# Fitting a minibinder to a PHP domain-containing protein

This site on a PHP domain-containing protein from a Chloroflexota bacterium poses a problem of mixed chemistry. Its largely helical surface sets methionine, valine and leucine among histidine, tyrosine and several arginines, so a binder has to cover greasy side chains while accommodating polar and charged neighbours. All structures here are computer models, and every binding outcome is a prediction drawn from them.

Target: MHTNMLSTADLHLHTVHSDGHCTPAELVNHVLTKTDLRVIAVTDHDAIAGAYEAQRCAEGSRLDVIIGEEISTREGHLLAYFIHELIPPGMSARDTIAAIHEQGGLAVAAHPYDWMVRSLGHYGMMRHAGGTEPFWAFDAIETMNASLRPRSANVRAAVSARALGIPAVGGSDSHLLDTVAYGYTMFAGTSALQLRHAIITGQTQVAGRHWSMADLAIAGTRLIQKTVATFTMRSLGNVPS

Starting binder: MTEDEKDTADLLKSLKVTRASAESDDPEWNFIPGNYKYHIKQIKKHMKKLDLSKEQKKEAKEVIKLLKEKIKKQEQ

This is the structural model for those sequences.
């Protein structure tokens, strides 16, 4: 009697704790009021504080928040789920996967065929997929990232996941409230732990739609504005040094 | 593992993925033709470098043949 509920999760989200445009509180409120998502992972670039803040905002609600991170490795981005301590950028993908697994987390190849940003690419995926060293291999492939242009990058990731028998996950890569839930992971159950089980056992499906050109332009404009503001603050803060 | 042993394992995984793409009739699973030519080049490069078994060489050659057939169909 528990074969019942299919739920959705958005497993790739950014907040103001990195290059996103919304606070964790704004994100959680949007998810609860505008979406049917039961689980989210907050995966700010090289930061976890936004994930913890979102988790606190979601306490007592129907929403489970996974502590996550999008990690800048030397070979490309990895997503981490179910971690509790920050994993530093700048390590090899191999050492990063090990650090994730030492915390009991799940390591994911983020948008692995993306040309525009640092990704593992085809041969980076082959090097870190499965085989004789599972502790140093990623657990899943992001086969739906709603921000990707061209769309063929998602198709290539899905082909790889199926051919290698590696579980799939999906997310929006949202930097704006409007694009939250554009990409998602479907799983049986309602909780983050049930989602974890579905990922580990390869019982997920991905779906969604892609960002519009307007969404891309807005996200790009906000990144420029944030970079200028950071530079200005650093210049003022460092004057007497 | 030696670097050549790692490269061989990577090639074998790549052959599985590449074969799956080449055998698909689903238009959503098609690769761009230039992508197929790139993979042929990489497979041939690894075949010259690595000490592959007779069975592994046969699989690599079969995947190359499938990719060439896909390119021909797309160029017609």

The binder has 76 residues, so any residue numbered above 100 is the target's. Each mutant is built on the current lead, initially the starting binder, and compared with it.

## The target's His122 and Tyr123 patch

In the S14T/H39F mutant, the predicted interaction with the target is greatly weakened. In the lead, Ser14 on helix 1 hydrogen bonds to His122 and touches Met126, while His39 on helix 2 rests against His122. The mutant shifts position: Thr14 meets Met213 and the Ala214 backbone, and Phe39 lies against Met213, Leu216 and Ala217. Both replacements add nonpolar character, which may suit His122 poorly, but their effects cannot be separated.

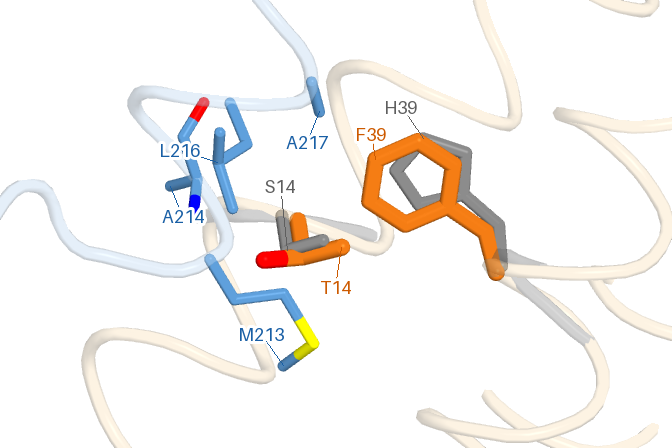
H39F and S14T near target Met213, Ala214, Leu216 and Ala217, with the old binder laid onto the new pose; old side chains are gray, new ones orange and target residues blue. Dashes in these pictures mark polar contacts in a single prediction; only those that persist from model to model count as bonds in the text.

For the modelled complex, V17I/E28D is a strongly affinity-reducing change. Val17 on helix 1 nestles among His122, Met126, Ser160 and Leu164, whereas Glu28 in the loop only grazes Val155. The mutant has no reliable docked position. Isoleucine's extra carbon may crowd a snug site, although Asp28 could contribute.

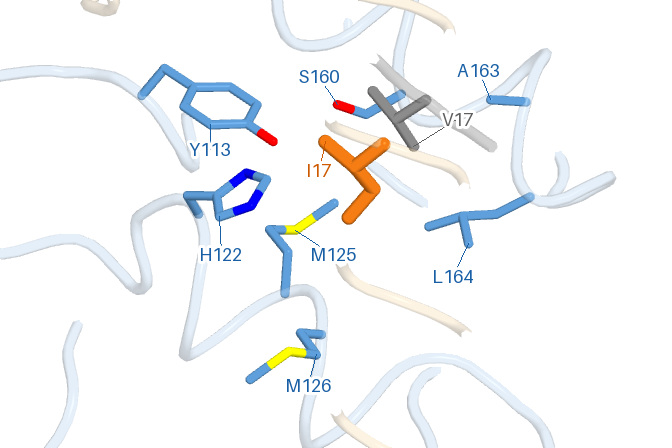
V17I among target His122, Met126, Ser160 and Leu164.

The E3K/Y38F mutant is predicted to bind about as well as the lead. Glu3, in the N-terminal loop, forms a salt bridge with Arg127, and Lys3 finds no lasting partner. On helix 2, Phe38 lies against Tyr123 as Tyr38 does. Neither that salt bridge nor the tyrosine hydroxyl seems essential.

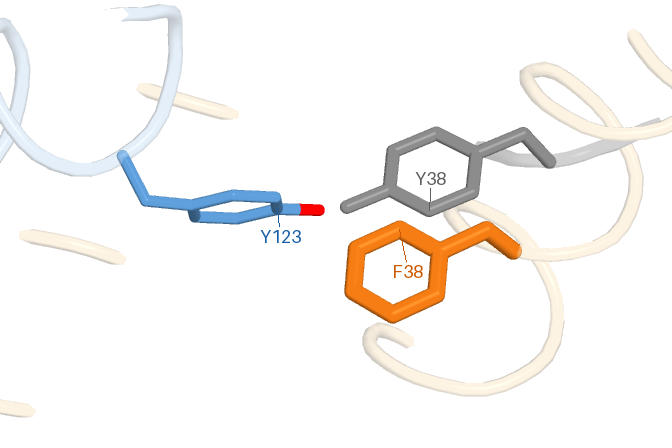
Y38F beside target Tyr123.

The binder is next altered by K6Q/V17F, and its computed grip loosens drastically. Lys6, in the N-terminal loop, only brushes Arg127, while Val17 is central. Again the model cannot place the binder with confidence. Seeing this with both isoleucine and phenylalanine suggests that position 17 has little spare room, though neither is tested alone.

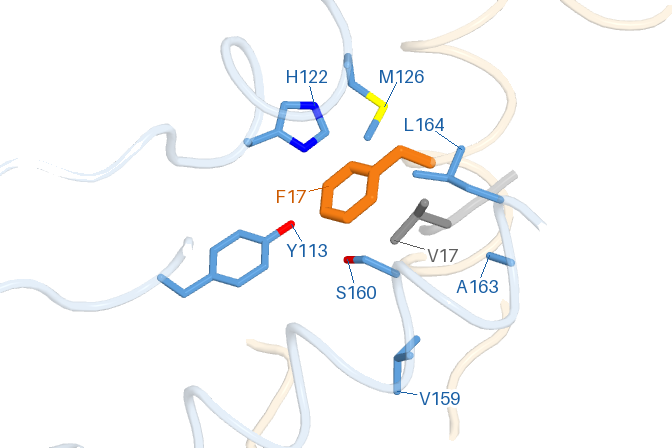
V17F among target His122, Met126, Val159, Ser160 and Leu164.

Following S14T/Y38Q, the target is expected to be bound less well than by the current lead. Thr14 keeps the hydrogen bond to His122 but leans on that residue instead of Met126, and Val17 loses touch with His122. Gln38 gives up the contact with Tyr123. Since phenylalanine is tolerated at 38, losing the ring is a plausible cost, as is threonine's added methyl at 14.

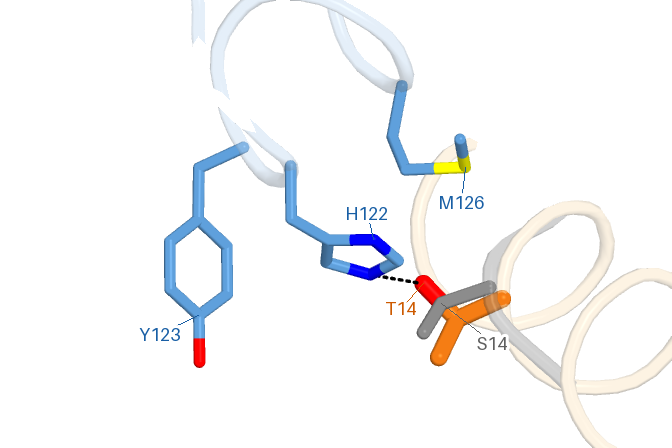
S14T beside target His122, Tyr123 and Met126.

## Around the target's Met126 and Arg127

Looking at K6E/F31M, the predicted verdict is neutral. Glu6 trades lysine's glancing contact with Arg127 for a place near the like-charged Glu133, and the Glu3 salt bridge disappears. In the loop between the helices, Phe31 only skims Arg156, and Met31 makes no consistent contact. Both positions are peripheral in this lead, which probably explains the tolerance.

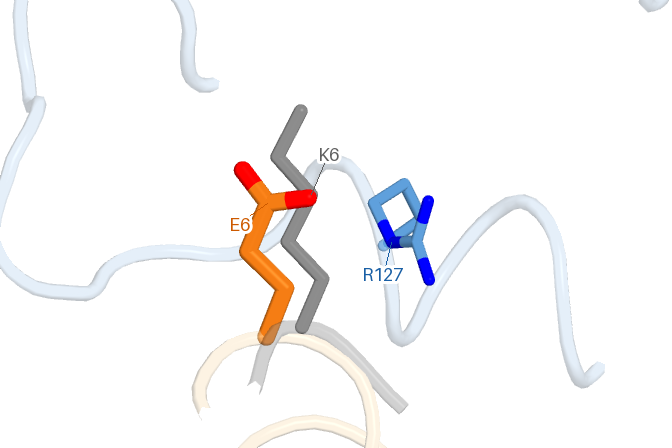
K6E near target Arg127.

In the M1L/D10Q mutant, the modelled interaction is weakened. Asp10 on helix 1 lies against Met126 and Arg127 and pairs with the arginine's charge. Gln10 keeps that packing and reaches Tyr123, hydrogen bonding to its backbone, but cannot form a salt bridge. At the N-terminus, Leu1 touches Glu133, where Met1 hardly reaches Thr132. Lys13, Lys16 and Ile32 also gain contacts, so the lost charge may matter more than the added packing.

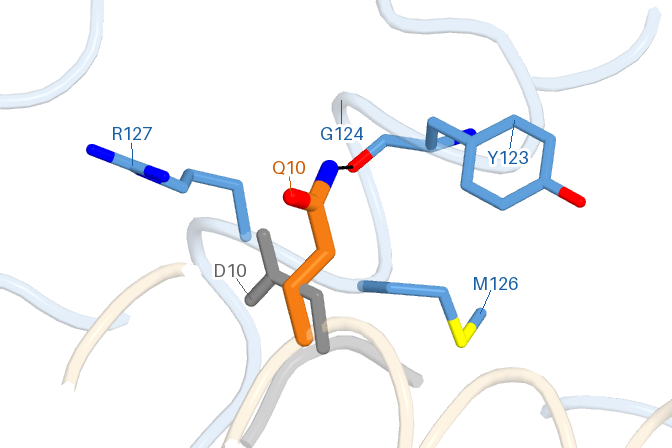
D10Q beside target Tyr123, Met126 and Arg127.

K13T/A20T is predicted to reduce affinity sharply, and it yields no trustworthy pose. Lys13 on helix 1 lays its hydrocarbon stem against Met126 and Leu164 and hydrogen bonds to the backbone of Met126 and Ala129. Threonine is probably too short for either job. Further along the helix, Ala20 sits at the edge of Val159 and Ala163, where extra bulk could also hurt.

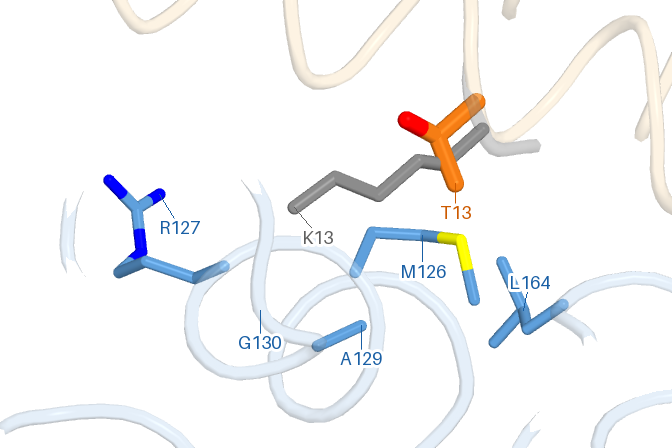
K13T near target Met126, Ala129, Gly130 and Leu164.

## The target's Tyr123 and its neighbours

The Y38W/Q42I mutant probably binds worse, according to the model. Both helix 2 positions press against Tyr123 before and after replacement, so the contacts do not explain the decline. A larger ring and a greasier neighbour are not enough to help here.

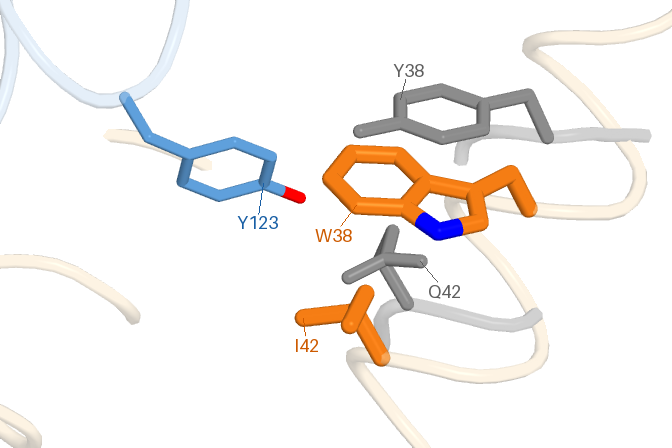
Y38W and Q42I beside target Tyr123.

With the binder altered by K6I/T18L, its predicted grip tightens. Ile6 settles against Tyr123 and Arg127, and Leu18 on helix 1 packs against His122, which Thr18 scarcely reaches. Asp4 now touches Tyr123, and the Glu3 backbone hydrogen bonds to Arg127. Meanwhile Glu3, Asp7 and Asp10 all lose their salt bridges to that arginine. Better nonpolar coverage seems to outweigh those ion pairs, which must compete with water. Both replacements carry forward in the new lead.

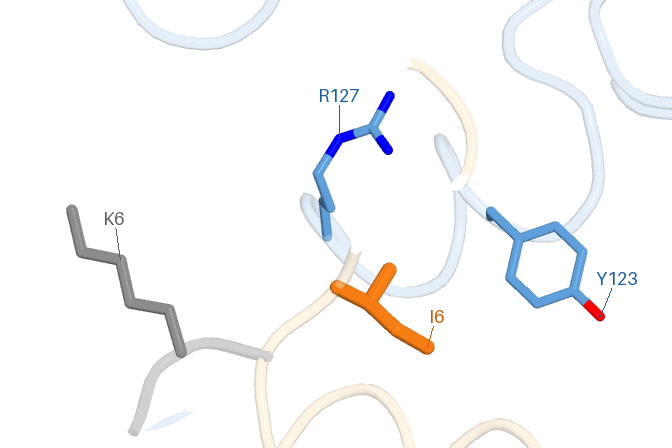
K6I beside target Tyr123 and Arg127, with the old binder laid onto the new pose.

Following D4A/L18N, the target is predicted to be held more weakly than by the current lead. Ala4 loses aspartate's contact with Tyr123, and polar Asn18 makes only slight contact with His122. Ile6 also leaves Tyr123, and the Glu3 backbone hydrogen bond goes. The Asp7 and Asp10 salt bridges return without rescuing the mutant, which supports the idea that packing matters more here.

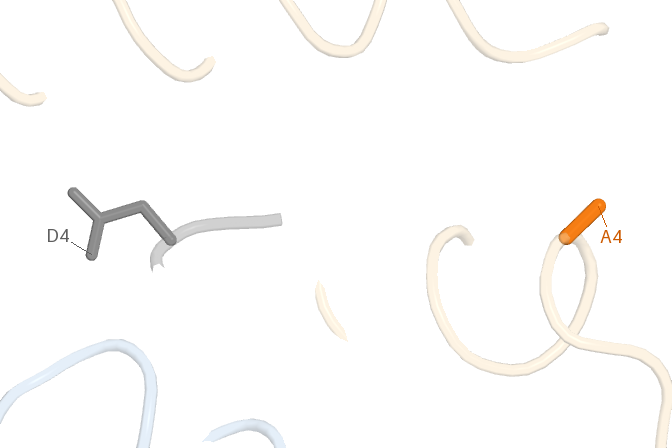
D4A, with the old binder laid onto the new pose and no target residue close enough to draw.

For K13M/Y38W, the computed verdict is very unfavorable, with no dependable pose. Methionine could mimic the stem of Lys13 against Met126 and Leu164, but lacks the amino group to donate hydrogen bonds to the target backbone. That loss is a likely culprit. However, tryptophan replaces Tyr38 at the Tyr123 contact here, as it does in an earlier weakened mutant, so it may share the blame.

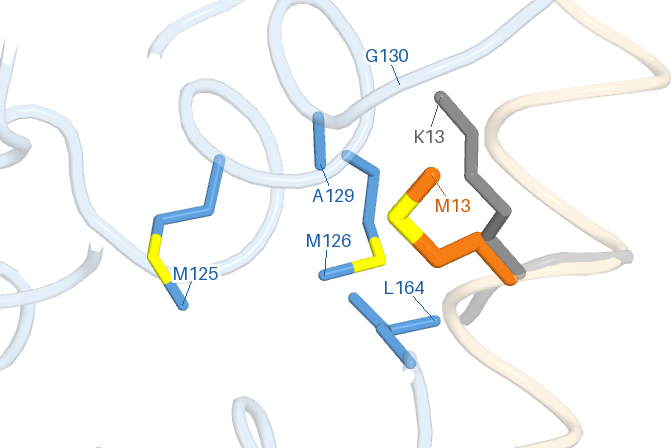
K13M near target Met126, Ala129, Gly130 and Leu164, with the mutant laid onto the earlier design's pose.

## The target helix from Ser152 to Leu164

In the W29Y/I32P mutant, the predicted interaction is strengthened. In the lead's loop, Trp29 lies on Val155 and Arg156. Tyr29 instead meets Val159 and Arg162 and hydrogen bonds to the latter, a role suited to its hydroxyl. Pro32 keeps isoleucine's contact with Ser152, drops the one with Arg156, and may stiffen the loop. Phe31 gains Val159, Ser14 packs against His122 and His46 reaches Tyr123, while Val17 leaves Met126 and Leu18 leaves His122. Both replacements join the lead.

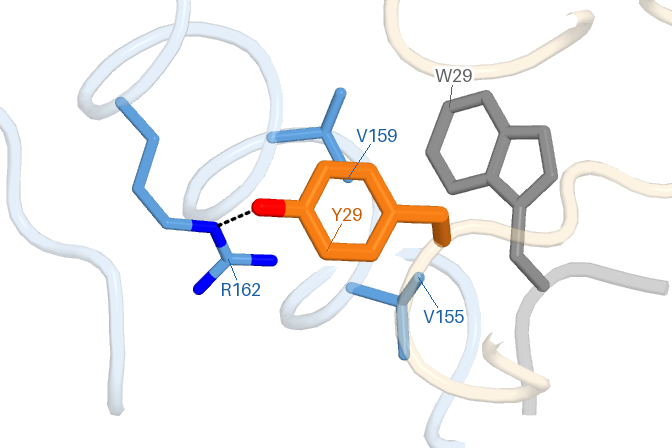
W29Y beside target Val155, Val159 and Arg162, with the old binder laid onto the new pose.

In the modelled complex, Y29W/F31M is an affinity-reducing change. Trp29 still covers Val159 and Arg162 but loses the hydrogen bond, which hints at the value of tyrosine's hydroxyl. Met31 touches Arg156 and Val159 just as Phe31 does. Although F31M is tolerated in the starting design, this position is now more engaged, so the flat ring may matter too.

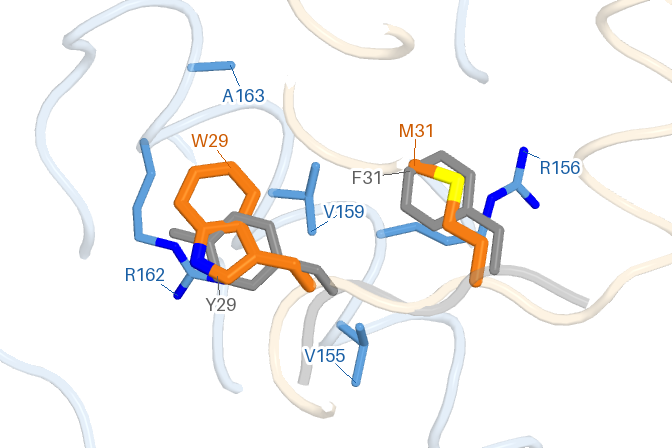
Y29W and F31M beside target Arg156, Val159 and Arg162.

The S14G/Y29W mutant is expected to bind far worse. Trp29 again lacks the hydrogen bond to Arg162. Gly14 hydrogen bonds to His122 through its backbone but loses serine's packing against His122 and Met126. Tyr38 and His39 lose Tyr123, including a hydrogen bond from His39, and new contacts from Leu11 and Val17 do not compensate. The steeper decline than in the previous mutant points to glycine, which removes a side chain and tends to destabilize helices.

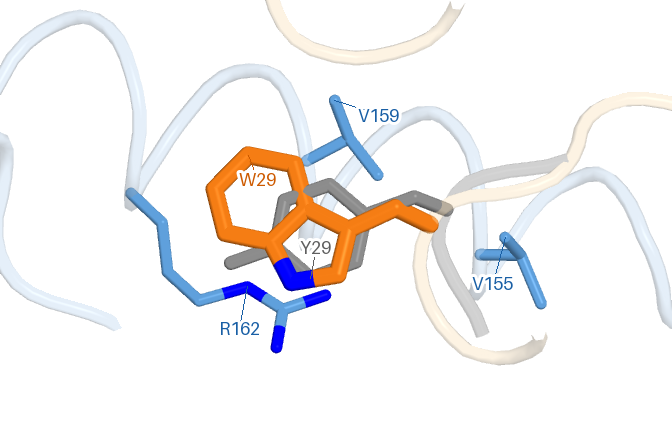
Y29W near target Val155, Val159 and Arg162.

Altered by T2D/K16I, the binder keeps about the same predicted grip. Asp2, like Thr2, only skirts Arg127. On helix 1, Ile16 retains lysine's contact with Leu164 and adds Ala163, while Ser14 stops packing against His122. These small changes may offset one another, and neither replacement is kept.

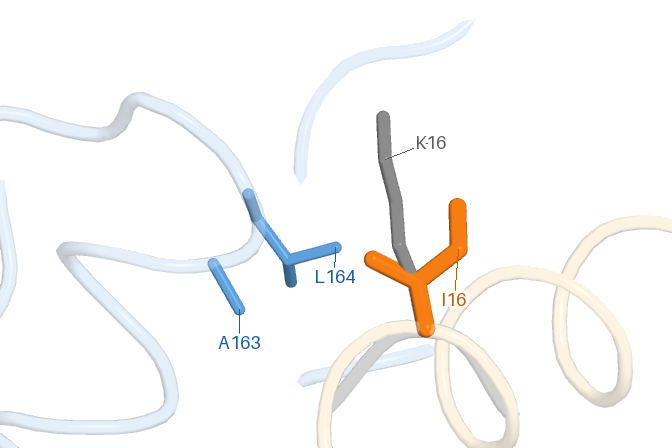
K16I beside target Ala163 and Leu164.

## What this target wants

The best design carries K6I, T18L, W29Y and I32P. It is predicted to bind far better than the starting binder, with a confidently modelled interface.

Final binder: MTEDEIDTADLLKSLKVLRASAESDDPEYNFPPGNYKYHIKQIKKHMKKLDLSKEQKKEAKEVIKLLKEKIKKQEQ

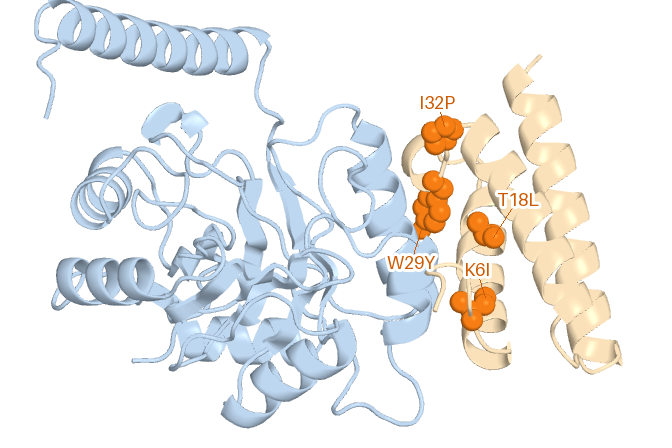
The final complex, with the target pale blue, the binder pale orange and side chains that differ from the start as orange spheres.

Because the replacements come in pairs, each position's preference is an inference. On helix 1, the predictions favor a long hydrogen-bond donor at 13 (lysine) for the Met126 and Ala129 backbone, a small polar residue at 14 (serine) for His122, and a compact nonpolar one at 17 (valine). Aspartate is worth keeping at 10, even without its salt bridge.

Around Tyr123, they favor nonpolar Ile6, a tyrosine or phenylalanine ring at 38, and the hydrogen-bonding His39, supported by Gln42 and His46. Leu18 arrives with Ile6, though its His122 contact does not persist. In the loop, they favor Tyr29 for Val159 and Arg162, Phe31 for Arg156 and Val159, and Pro32 beside Ser152.

The models argue against enlarging Val17, removing the amino group of Lys13, putting glycine or threonine at 14, and using tryptophan at 29 or 38. They also give little reason to preserve salt bridges to Arg127 at the expense of close packing.